Antibody Fv variants against a helix-turn-helix transcriptional regulator

Target, a helix-turn-helix transcriptional regulator: MVNIRKLKAKLVEKDISIIELANVLGIDKSTVYRKLNKSGENFTVKDVEKISKALSLTYDDINDIFFTNVVA

Starting Fv (heavy chain H: and light chain L:, each numbered sequentially; target residues carry no prefix): VH: QLQLQESGPGLVKPSETLTLTCTVSGGSVKTLLIAWVWIRQPPGKGLEWIGHIMSDGISNYNPSLKSRVTVSVDTSKNQFSLKLNSVAATDTALYYCARIPMIGTSNNGDIWGQGTLVTVSS VL: QSALTQPASVSGSPGQSITISCTGTSSDMNDWNLVSWYQQHPGKAPELMIYKDSRRPSGVSDRFSGSKSGNTASLTISGLQAEDEADYYCSSLTDRNTMVFGGGTKLTVL

All structures and binding outcomes here are computed predictions, not measurements.

1. The substitutions are H: leucine 32 to tyrosine and L: lysine 52 to threonine. The predicted outcome for target engagement is a large loss relative to the start. H:Leu32 lies against Glu49 and Lys53, while L:Lys52 forms a salt bridge with Glu20 and a hydrogen bond to the Asp15 backbone. Threonine is probably too short to replace these links, but the variant cannot be placed reliably, and either change could be responsible.

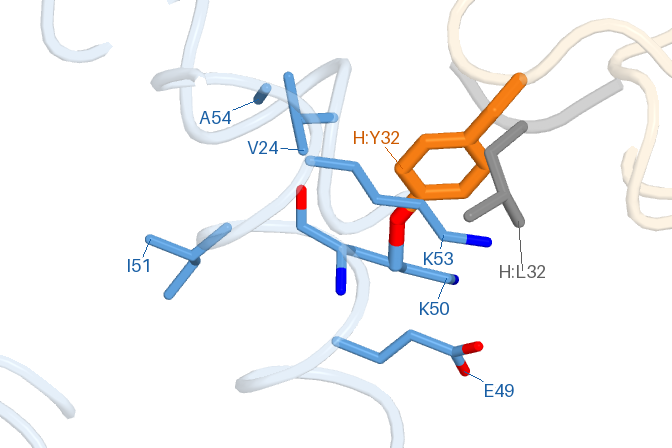
H: leucine 32 to tyrosine, with the old side chain gray, the new one orange and target residues, including Glu49 and Lys53, blue. Each close-up shows one of several predicted models, with close polar atoms joined by dashes; the description keeps to bonds found in a majority of the models.

2. The verdict on H: leucine 33 to lysine is greatly reduced predicted binding. Leucine sits among Val24, Lys50, Lys53 and Ala54, whereas lysine yields no dependable complex. A positive charge likely suits neither the nonpolar patch nor the target lysines beside it.

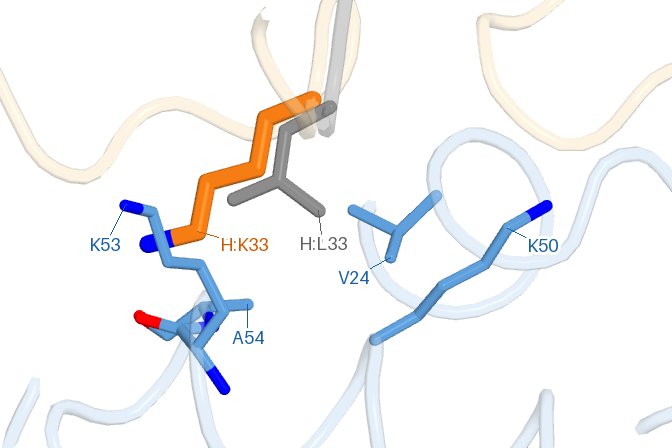
H: leucine 33 to lysine, overlaid on the earlier pose near Val24, Lys50, Lys53 and Ala54.

3. For H: leucine 33 to asparagine with H: methionine 102 to glycine, the computed binding call is much weaker than the start. The original side chains cover the Val24 and Ala54 patch and Asn23, respectively. Both substitutions remove nonpolar surface, which may be why no convincing binding mode emerges.

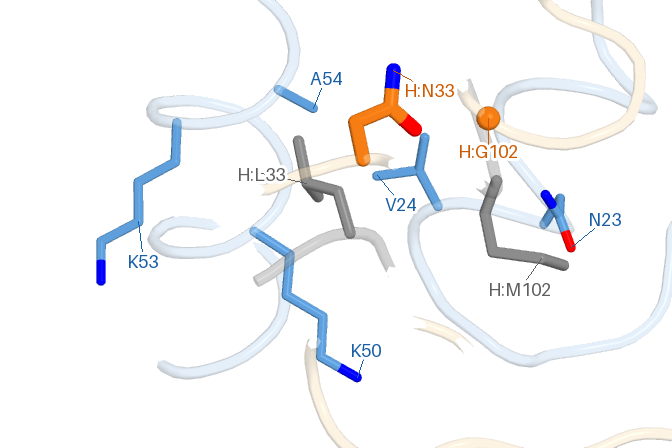
H: leucine 33 to asparagine and H: methionine 102 to glycine, near Asn23, Val24 and Ala54.

4. Changing H: leucine 32 to aspartate and H: isoleucine 58 to asparagine strengthens predicted binding. H:Asp32 gives up leucine's contact with Glu49 but stays against Lys53 and adds a salt bridge to it. H:Asn58 only grazes Gly26, where isoleucine rested, and H:Leu33 loses contact with Lys53. The charge pair is a plausible benefit, though it is not tested alone. Both substitutions carry forward.

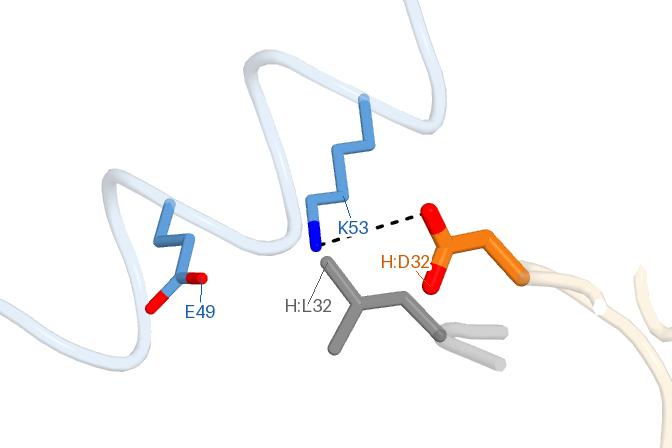
H: leucine 32 to aspartate, beside Glu49 and Lys53.

5. Judged against the best design so far, H: leucine 33 to serine with L: aspartate 95 to glutamate confers sharply diminished predicted binding. H:Leu33 covers Val24 and Ala54, and L:Asp95 holds Lys29 through both a backbone hydrogen bond and a salt bridge. Serine may leave the patch bare, and the longer glutamate may misplace its charge, but the variant's position is too uncertain to tell.

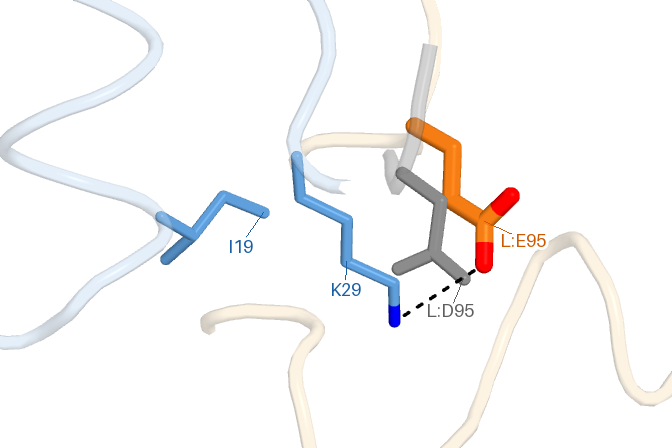
L: aspartate 95 to glutamate, near Ile19 and Lys29.

6. The binder is changed by H: leucine 33 to glutamine, and modelled binding is impaired. Glutamine keeps Ala54 but loses Val24. Packing of H:Asp32 against Lys53 and of H:Met102 against Val24 also disappears. A polar amide appears to be a poor substitute for leucine's branched hydrocarbon here.

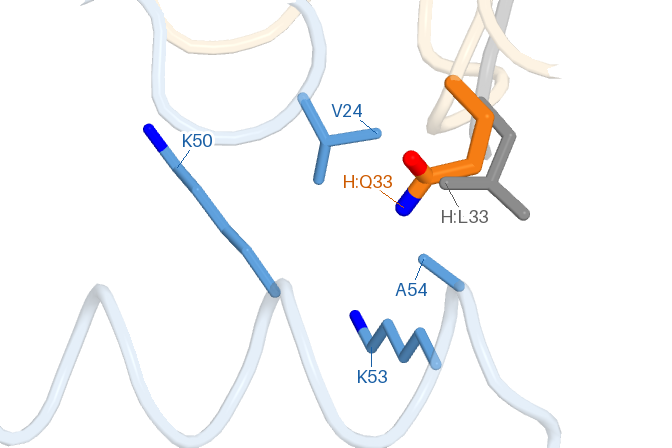
H: leucine 33 to glutamine, among Val24, Lys50, Lys53 and Ala54.

7. The expected outcome of H: aspartate 56 to serine with H: glycine 104 to proline is a loss of engagement. Serine drops the salt bridge to Lys50. Proline, which has no backbone NH, loses glycine's hydrogen bond to Glu20. Contacts with Asn23 and Ala54 also thin out, and a new hydrogen bond from L:Asn97 to the Ile27 backbone apparently does not compensate.

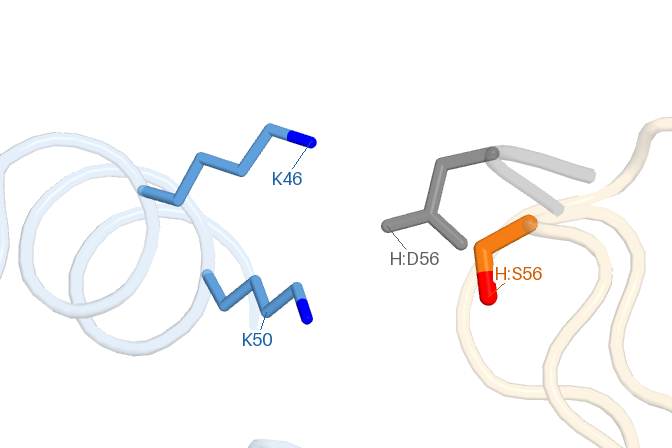
H: aspartate 56 to serine, near Lys46 and Lys50.

8. The verdict on H: asparagine 58 to isoleucine with H: glycine 104 to proline is roughly unchanged predicted binding. Isoleucine settles against Gly26, while proline again forfeits the Glu20 bond. This points to the missing H:Asp56 as the likelier cost in variant 7, although isoleucine could be offsetting a proline penalty. Variant 4 remains the best design so far.

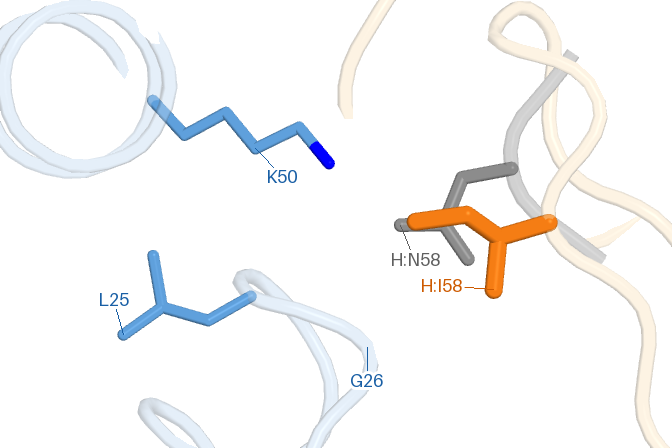
H: asparagine 58 to isoleucine, beside Leu25, Gly26 and Lys50.

9. For H: isoleucine 103 to methionine with L: tryptophan 32 to glutamate, the computed binding call is about level with the best design so far. L:Glu32 retains contact with Lys29, adding a salt bridge there and a hydrogen bond to Tyr33. H:Met103 keeps Ile16, Glu20 and Val24 but loses Ala54, and neighbouring H:Met102 loses its Asn23 hydrogen bond and Val24 contact. Gains and losses may cancel, and neither substitution is kept.

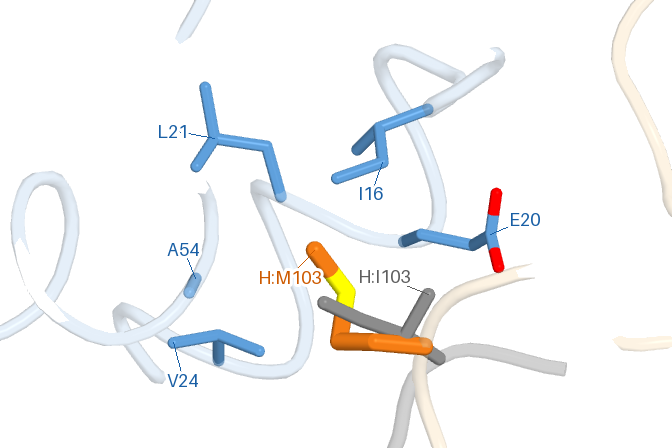
H: isoleucine 103 to methionine, among Ile16, Glu20, Val24 and Ala54.

10. Changing H: isoleucine 103 to phenylalanine greatly weakens predicted binding. Isoleucine fits between Ile16, Glu20, Val24 and Ala54, while the variant finds no well-defined placement. Phenylalanine is also hydrophobic, so the size and shape of its rigid ring are the likely problem.

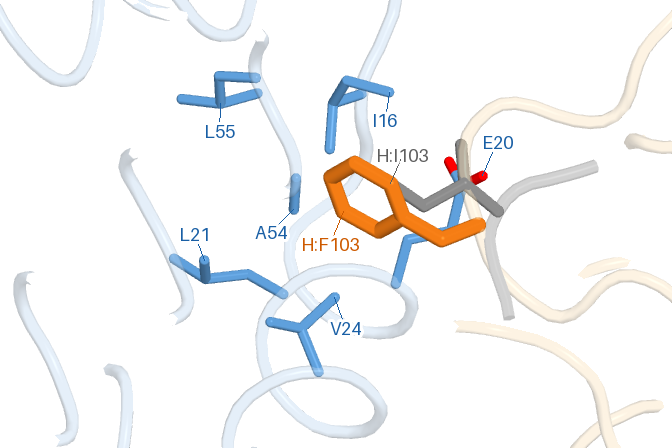
H: isoleucine 103 to phenylalanine, among Ile16, Leu21, Val24, Ala54 and Leu55.

11. Judged against the best design so far, L: aspartate 95 to lysine confers far poorer modelled binding. The acid paired with Lys29 becomes a like charge, and no reliable complex results. Repulsion in place of a salt bridge is a reasonable explanation.

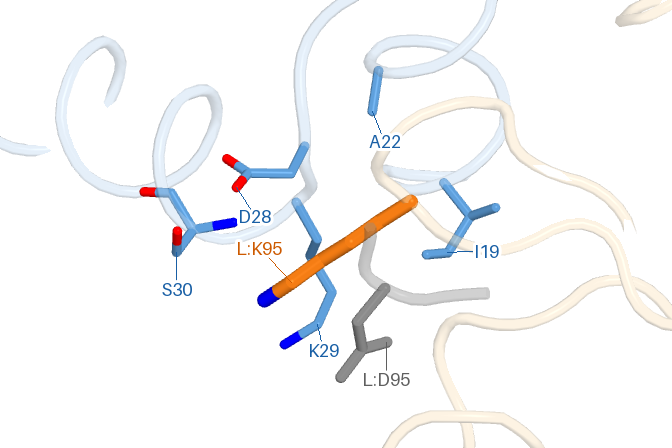
L: aspartate 95 to lysine, overlaid on the earlier pose near Asp28, Lys29 and Ser30.

12. The binder takes H: methionine 102 to serine and L: arginine 55 to aspartate. What follows for predicted binding is severe impairment. H:Met102 lies across Asn23 and Val24, and L:Arg55 pairs with Asp15. The new contacts cannot be trusted, but serine offers little packing surface and aspartate would face another acid, so both may contribute.

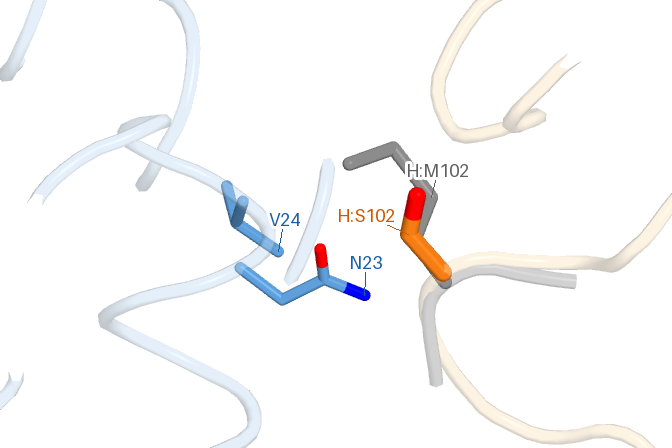
H: methionine 102 to serine, beside Asn23 and Val24.

13. The predicted outcome of L: tryptophan 32 to aspartate is a large improvement in engagement. Tryptophan simply rests against Lys29; aspartate keeps that contact and adds a salt bridge, joining L:Asp95 at the same lysine. Charge pairing probably drives the gain. Glutamate makes this bridge in variant 9 without net benefit, perhaps because of its length or the accompanying H:Met103. L:Asp32 carries forward.

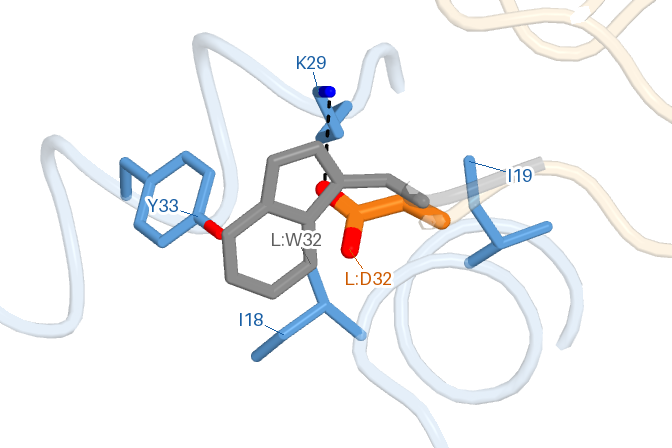
L: tryptophan 32 to aspartate, near Ile19, Lys29 and Tyr33.

14. The verdict on H: asparagine 58 to isoleucine alone is essentially unchanged predicted binding. Both side chains only brush Leu25, Gly26 and Lys50, with isoleucine also skimming Lys46, so the position seems peripheral. Variant 13 stays the best design so far.

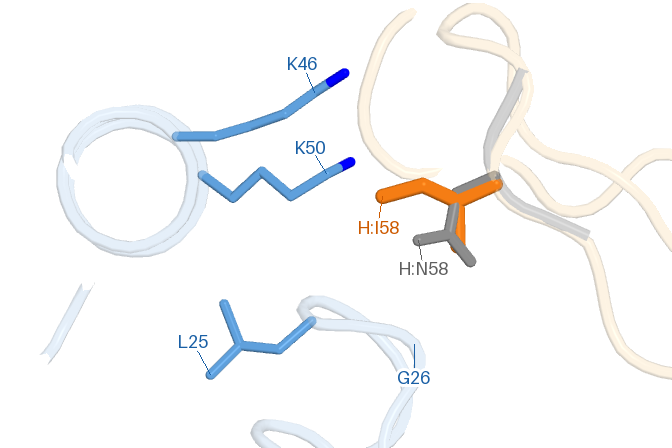
H: asparagine 58 to isoleucine, near Leu25, Gly26, Lys46 and Lys50.

15. For H: isoleucine 103 to arginine with L: aspartate 32 to proline, the computed binding call is far weaker than the best design so far. Arginine abandons Ile16, Val24 and Ala54 and hardly reaches Glu20. Proline loses Lys29, and the backbone hydrogen bonds of H:Met102 and H:Gly104 also vanish. A nonpolar anchor and a charge pair go together, so their costs cannot be separated.

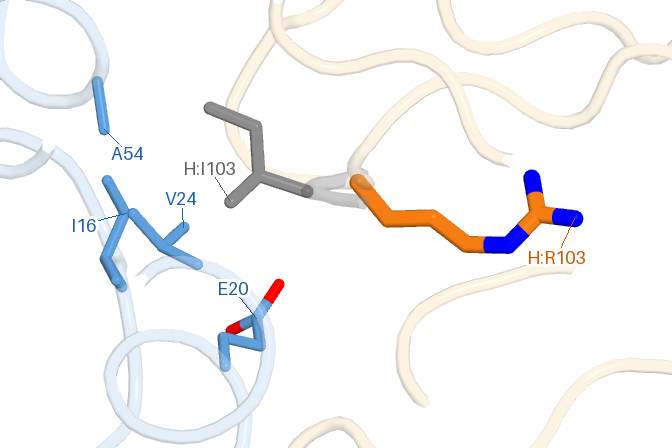
H: isoleucine 103 to arginine, with Ile16, Glu20, Val24 and Ala54.

16. Changing H: aspartate 56 to glutamine and L: leucine 34 to lysine severely weakens predicted binding. Neutral glutamine cannot keep the Lys50 salt bridge. Lysine leaves leucine's site on Ile19 and Glu20 and only grazes Ser17. New hydrogen bonds from L:Asp32 to Tyr33 and from L:Asn97 to the Ile27 backbone seem insufficient to repay these losses.

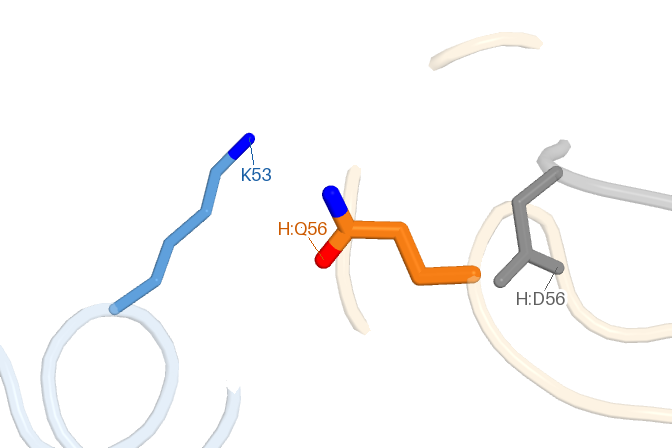
H: aspartate 56 to glutamine, with Lys53 drawn and the earlier binder overlaid on the new pose.

17. Judged against the best design so far, H: asparagine 58 to isoleucine with H: methionine 102 to leucine confers improved predicted binding. H:Ile58 stays at the margin, and H:Leu102 reproduces methionine's backbone hydrogen bond to Asn23 and its packing against Asn23 and Val24. Since isoleucine alone is neutral in variant 14, leucine is the likelier contributor, though the contacts do not explain the gain. Both substitutions are kept.

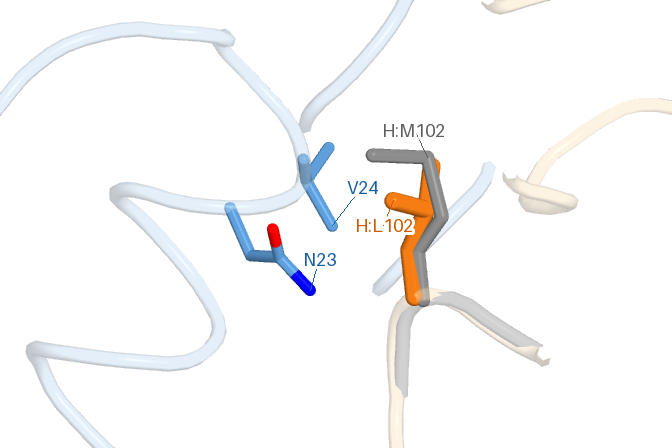
H: methionine 102 to leucine, beside Asn23 and Val24.

Variant 17 is the best overall, with a confidently modelled interface and far better predicted binding than the start. It differs from the start by H:Asp32, H:Leu102 and L:Asp32, with H:Ile58 restored.

Final design: VH: QLQLQESGPGLVKPSETLTLTCTVSGGSVKTDLIAWVWIRQPPGKGLEWIGHIMSDGISNYNPSLKSRVTVSVDTSKNQFSLKLNSVAATDTALYYCARIPLIGTSNNGDIWGQGTLVTVSS VL: QSALTQPASVSGSPGQSITISCTGTSSDMNDDNLVSWYQQHPGKAPELMIYKDSRRPSGVSDRFSGSKSGNTASLTISGLQAEDEADYYCSSLTDRNTMVFGGGTKLTVL

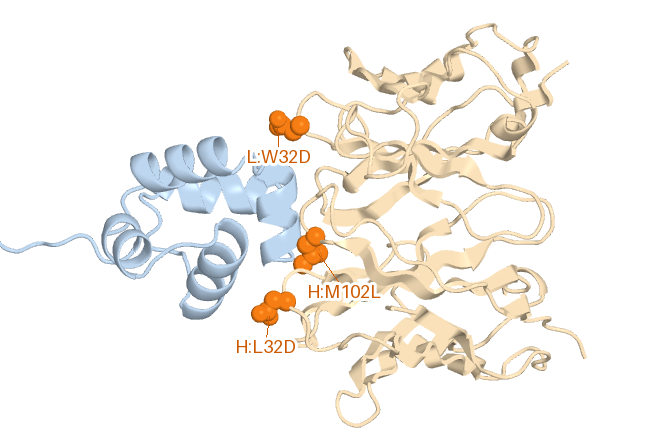
The final complex, with the target pale blue, the binder pale orange and side chains that differ from the start as orange spheres.

Against this target, the predictions favor an aliphatic centre surrounded by matched charges. H:Leu33 and H:Ile103 cover Val24 and Ala54, H:Leu102 lies across Asn23 and Val24, and L:Leu34 meets Ile19 and Glu20. Around them, short acids suit the target's lysines: H:Asp32 for Lys53, H:Asp56 for Lys46 and Lys50, and L:Asp32 with L:Asp95 for Lys29. The basic L:Lys52 and L:Arg55 complement the acidic patch of Asp15 and Glu20. H:Ile58 can be asparagine with little effect, and proline in place of H:Gly104 appears tolerable in one pairing but brings no evident gain.

The predictions disfavor polar or charged replacements for H:Leu33, an aromatic ring in place of H:Ile103, and a positive charge in place of L:Asp95. With less certainty, because the substitutions come in pairs, they also argue against neutralizing H:Asp56, putting a small residue in place of H:Leu102, introducing charge at H:Ile103 or L:Leu34, and removing the positive charge of L:Lys52 or L:Arg55.